# Mutations in a minibinder against a Streptomyces WXG100 protein

The target is a WXG100 family type VII secretion target from Streptomyces.

Target sequence: MTITKIGDVTNHRALLQALNTIRAEVEARQEDVDNLAAWSGEMAERMRRIAEELKALNVDNYTVGNITMLGDLIDGQKTAADAYKNATDISVNQAESAARTAHRNHGRIQDAVDDADVPMATNTFYSAE

Starting binder sequence: MDEKELIKKAIKIAKEQEKILDRIEKNISSGDSDKDEIKELIKELEKSLKEFMKVLKELSKFL

All structures and effects on binding described here are computational predictions rather than measurements.

## Helix 1 along target W39 to L57

As far as predicted binding goes, E to V at binder position 25 is detrimental. In the parent, meaning the best design so far, E25 forms a salt bridge with target R46 and rests against target I50. Valine cannot pair with arginine, which may explain the loss, although the mutant cannot be placed reliably on the target.

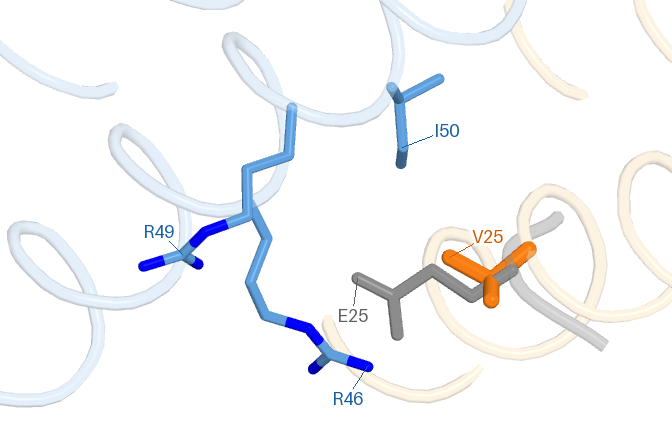
E to V at position 25, with the old side chain gray, the new one orange, and target R46, R49 and I50 blue. Here and below, any dashes link polar atoms that lie close in one sampled model; only those that persist from model to model count as bonds in the text.

Combining K to Y at position 15 with E to W at position 25 results in a predicted loss relative to the parent. Y15 lies against target W39, as the lysine does. W25 touches target I50 and E53 but gives up the salt bridge, and a new hydrogen bond from the binder's L21 backbone to target R46 apparently fails to compensate.

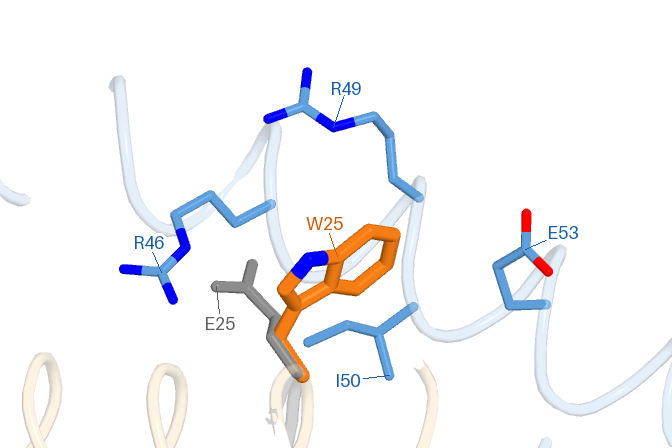
E to W at position 25, beside target R46, R49, I50 and E53.

The mutant with K to F at position 15 is expected to bind about as strongly as the parent, which is retained. F15 does not keep the lysine's contact with target W39, and binder Q17 loses its contacts with target M43 and Q77. These interactions seem dispensable in this setting.

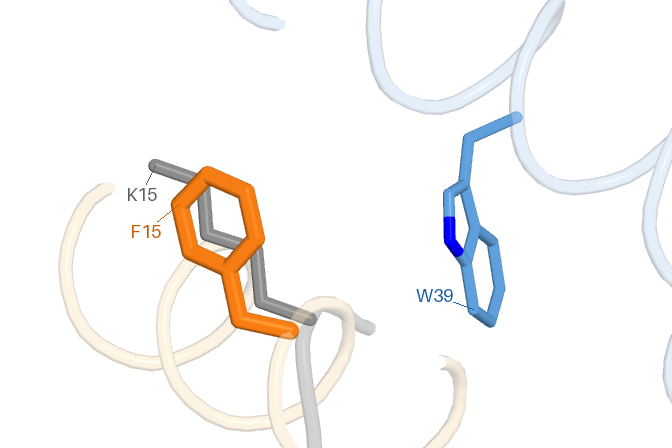
K to F at position 15, with target W39.

With I to N at position 28, the modelled interface binds much as before, and isoleucine stays. I28 lies against target I50, E53 and L54, whereas N28 hydrogen-bonds to target E53 and touches target L57. The polar interaction plausibly offsets the lost hydrophobic contact.

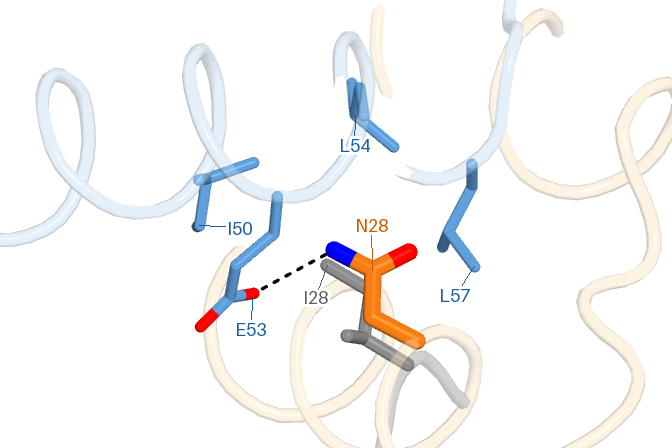
I to N at position 28, near target I50, E53, L54 and L57.

Against the parent, E to M at position 18 with D to T at position 22 likely wins on predicted binding. E18 only grazes the target, while M18 settles against target W39 and M43, a nonpolar surface that should suit methionine better than a carboxylate. T22 trades a salt bridge to target R46 for a hydrogen bond, and binder I11 gains contact with target L36. The mutations cannot be credited separately, and both are carried forward.

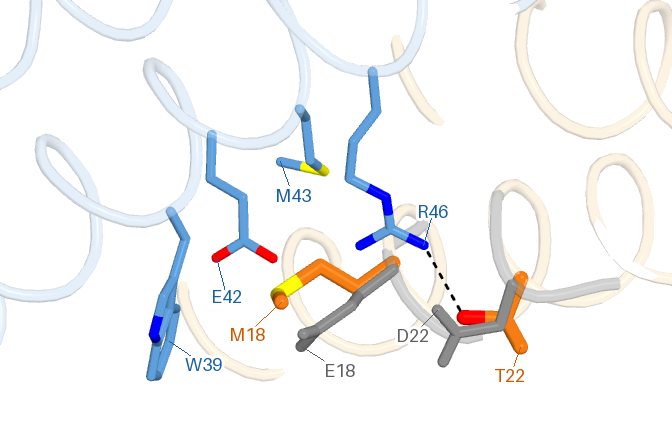
E to M at position 18 and D to T at position 22, with target W39, E42, M43 and R46.

## Helix 2 and the neighbouring face of helix 1

Carrying K to Q at position 39 and L to R at position 49, the binder is predicted to bind better than the parent. Q39 hydrogen-bonds to target T63, and the salt bridge with target D60 passes from binder K39 to K35. R49 keeps the leucine's contacts with target L70 and I74 and extends to target L73 and Q77, perhaps because arginine's long aliphatic stem can cover nonpolar surface. Either mutation may be responsible, and both enter the parent.

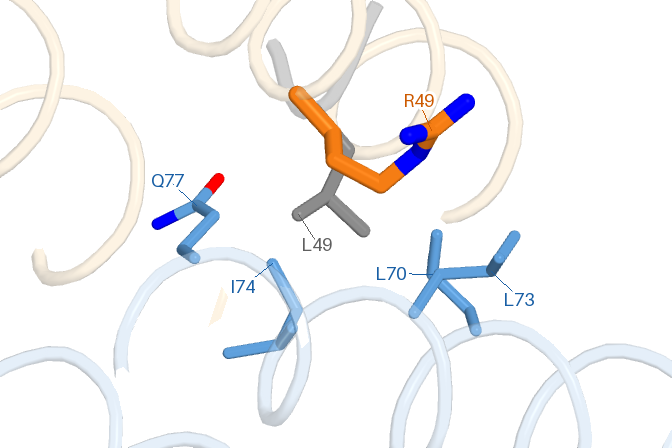
L to R at position 49, with target L70, L73, I74 and Q77.

In terms of computed binding, A to N at position 14 is neutral and is not adopted. N14 preserves the alanine's contact with target W39, reaches target L36 and hydrogen-bonds to target S40. The cost of removing water from the amide may cancel these additions.

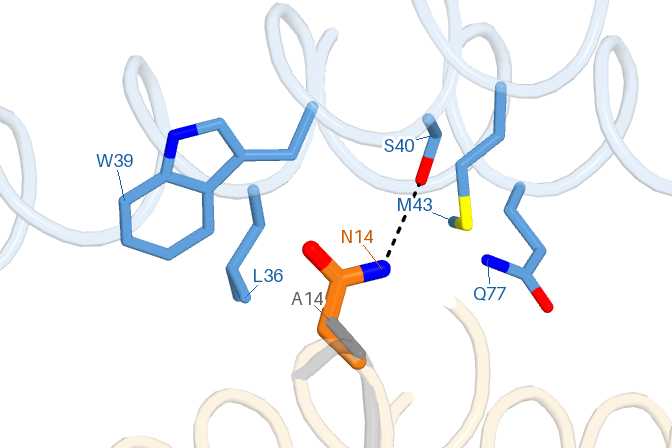
A to N at position 14, among target L36, W39, S40, M43 and Q77.

For E to L at position 25, the predicted result is a large loss relative to the parent, and no dependable bound structure emerges. Leucine could in principle cover target I50, but like valine it offers target R46 no countercharge, which again points to the salt bridge.

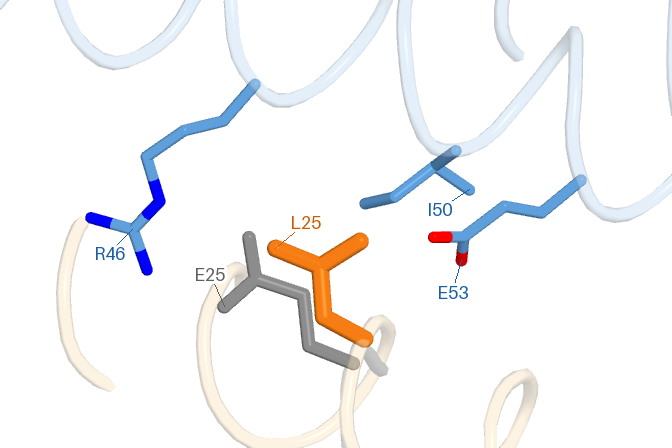
E to L at position 25, laid onto the parent's pose, with target R46, I50 and E53.

The mutant with I to V at position 24 and E to N at position 46 is expected to bind about as strongly as the parent. V24 still touches target I50 and N46 still touches target L70, suggesting that shorter side chains suffice for these contacts. Neither is kept.

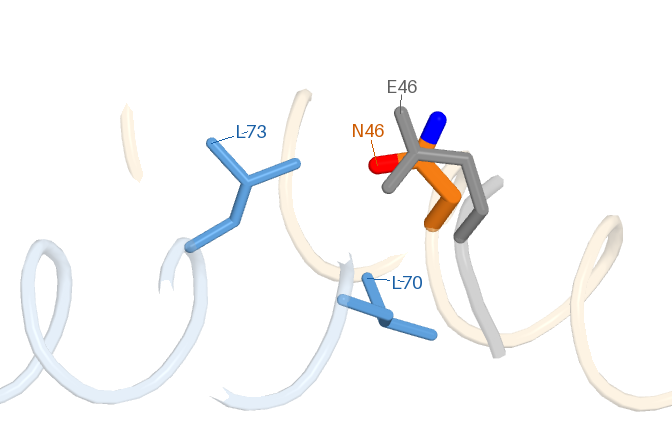
E to N at position 46, with target L70 and L73.

With I to L at position 42 and F to L at position 52, the modelled interface binds no differently, and the parent stands. L42 retains contact with target I67, while L52 keeps target Q77 but no longer reaches target L36. Both positions remain hydrophobic, which may explain the tolerance.

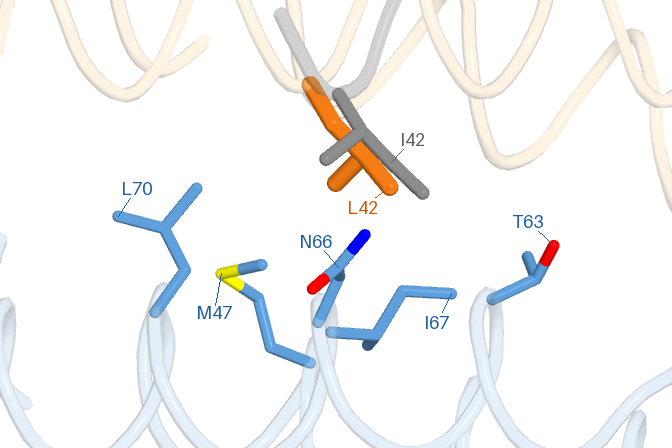
I to L at position 42, among target M47, T63, N66, I67 and L70.

Against the parent, L to H at position 21 with R to F at position 49 likely loses heavily on predicted binding. The mutant's placement is uncertain, so only the old contacts offer clues. Binder L21 nestles among target M43, R46, M47 and I50, a largely nonpolar patch that may accommodate histidine poorly. A rigid ring might equally fit badly where binder R49 runs from target L70 to Q77.

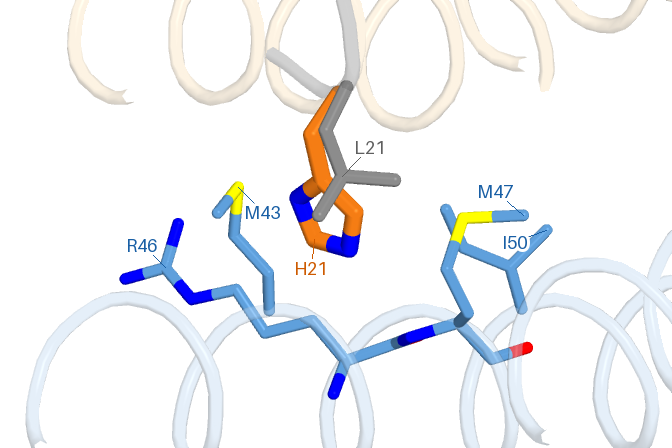
L to H at position 21, with target M43, R46, M47 and I50.

Carrying K to Q at position 35, the binder is predicted to bind like the parent, so lysine stays. Q35 exchanges the salt bridge with target D60 for contact with target V59, implying that this charge pair is replaceable.

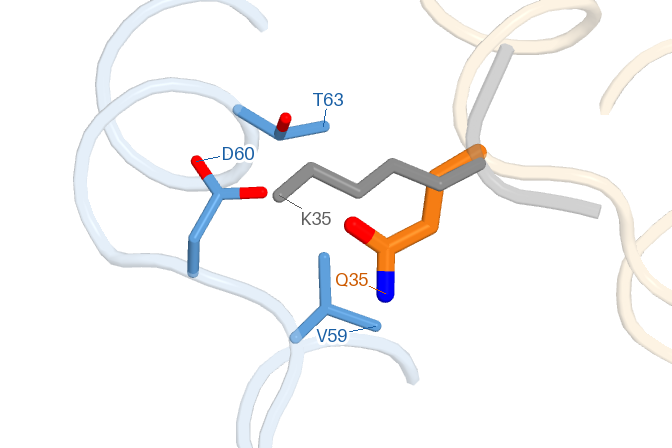
K to Q at position 35, near target V59, D60 and T63.

## The centre of the interface and the binder's amino terminus

For predicted binding, Q to R at position 17 with F to L at position 52 is strongly detrimental. R17 still touches target M43 but lacks the glutamine's hydrogen bond to target Q77, and L52 again loses target L36. Because L52 is tolerated in another pairing, suspicion falls on R17, though it is not tested alone. Its bulk or charge may matter more than the hydrogen bond, which the neutral F15 mutant also lacks.

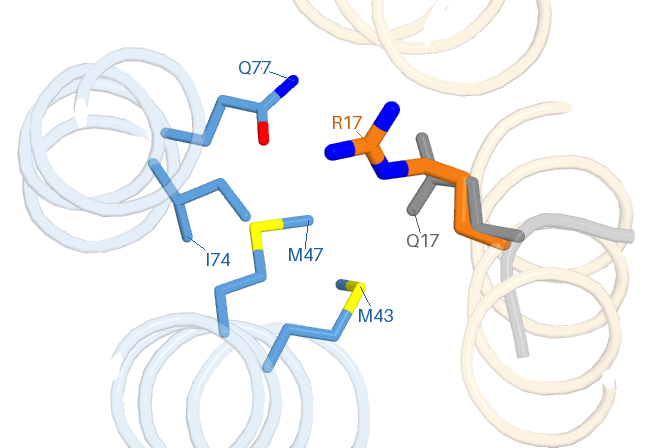
Q to R at position 17, with target M43, M47, I74 and Q77.

Pairing E to W at position 3 with E to T at position 25 gives a large predicted loss, with no trustworthy binding pose. In the parent, E3 forms a salt bridge with target R29 and a hydrogen bond with target Y84, while E25 pairs with target R46. Removing both acids plausibly explains the result, but their shares are unknown.

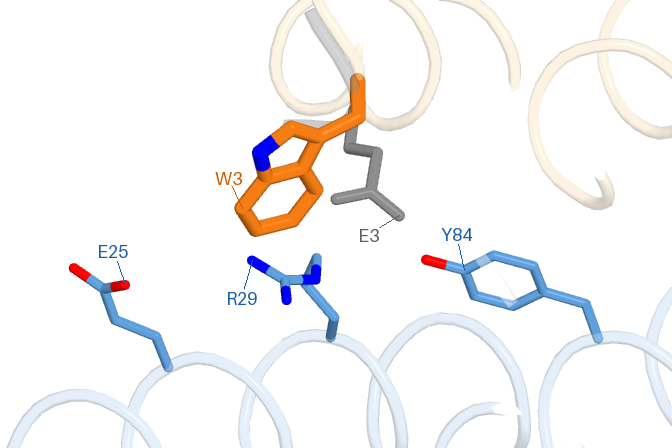
E to W at position 3, laid onto the parent's pose, with the target's E25, R29 and Y84.

The mutant with K to D at position 4 is expected to bind more strongly than the parent. K4 has no persistent partner on the target, whereas D4 joins binder E3 in pairing with target R29. Reversing the charge beside this arginine is the likely cause, since the other new contact, binder M53 with target A80, also appears in neutral mutants. D4 is carried forward.

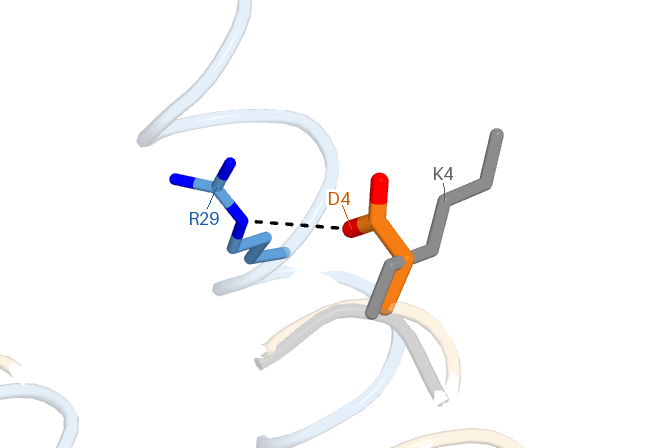
K to D at position 4, with target R29.

With A to W at position 14 and I to L at position 28, the modelled interface binds far worse. L28 keeps the contacts with target I50 and L54. W14 presses against target W39 and M43, which alanine only brushes, while binder M18, L21 and T22 lose interactions with target W39, M47 and R46, respectively. The bulky indole may disturb the seating of helix 1, although its effect is not isolated.

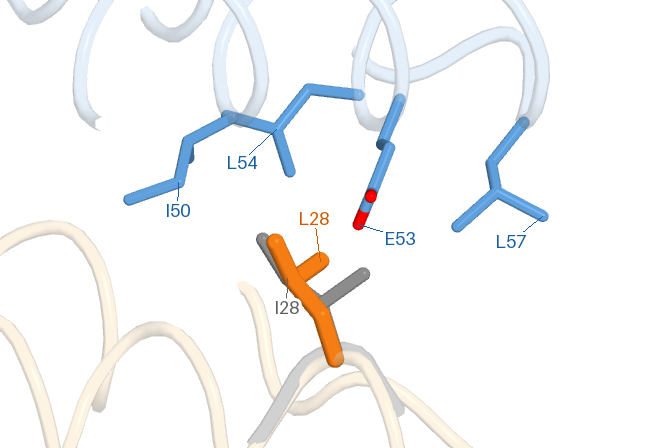
I to L at position 28, with target I50, E53, L54 and L57.

Against the parent, L to W at position 45 likely loses by a wide margin on predicted binding. W45 keeps the leucine's contacts with target M47 and L70 and adds target I74. However, binder L21, K35 and R49 lose interactions with target I50, D60 and I74, respectively, suggesting that the ring is too large for this central site.

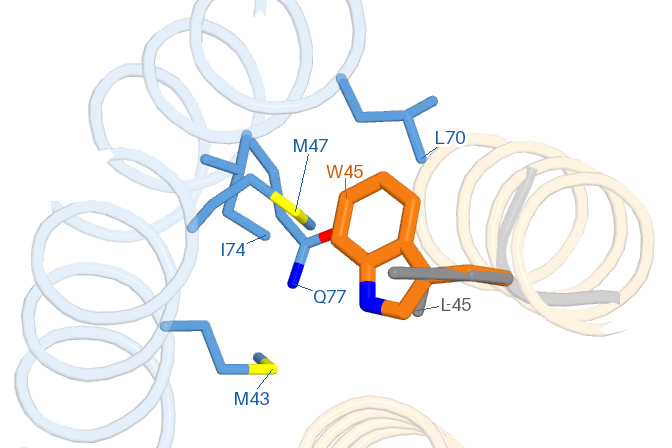
L to W at position 45, with the old binder laid onto the new pose beside target M43, M47, L70, I74 and Q77.

## The interface as a whole

The best design carries K to D at position 4, E to M at position 18, D to T at position 22, K to Q at position 39 and L to R at position 49. It is predicted to bind far better than the starting design, with a confidently modelled interface.

Final binder sequence: MDEDELIKKAIKIAKEQMKILTRIEKNISSGDSDKDEIQELIKELEKSRKEFMKVLKELSKFL

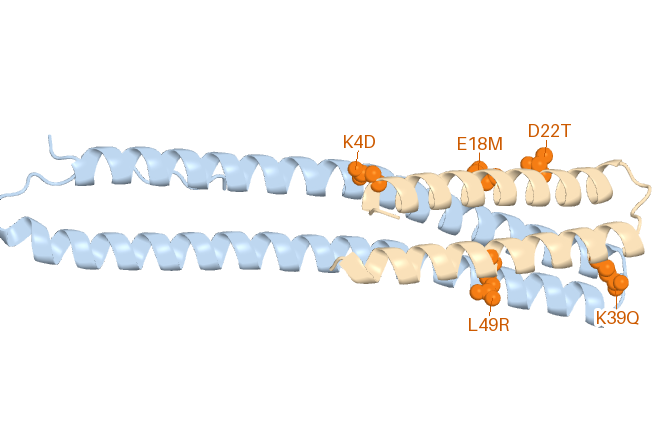
The final complex, with the target pale blue, the binder pale orange and side chains that differ from the start as orange spheres.

The predictions favor a binder that meets the target's arginines with acids: E25 against target R46, and E3 and D4 against target R29. In the centre they favor moderately sized hydrophobic side chains, with L21 and L45 around target M47. Two further preferences are supported only as pairs: M18 over target W39 and M43 with T22 hydrogen-bonding to target R46, and a long R49 along target L73, I74 and Q77 with a polar Q39 at target T63.

Binder positions 15, 24, 28, 35, 42, 46 and 52 each tolerate at least one substitution without predicted gain. The clearest changes to avoid are an uncharged residue at position 25 and tryptophan at position 45. Double mutants also cast doubt on tryptophan at 14, arginine at 17 and histidine at 21. Overall, the predictions favor complementary charge and a close fit over added bulk.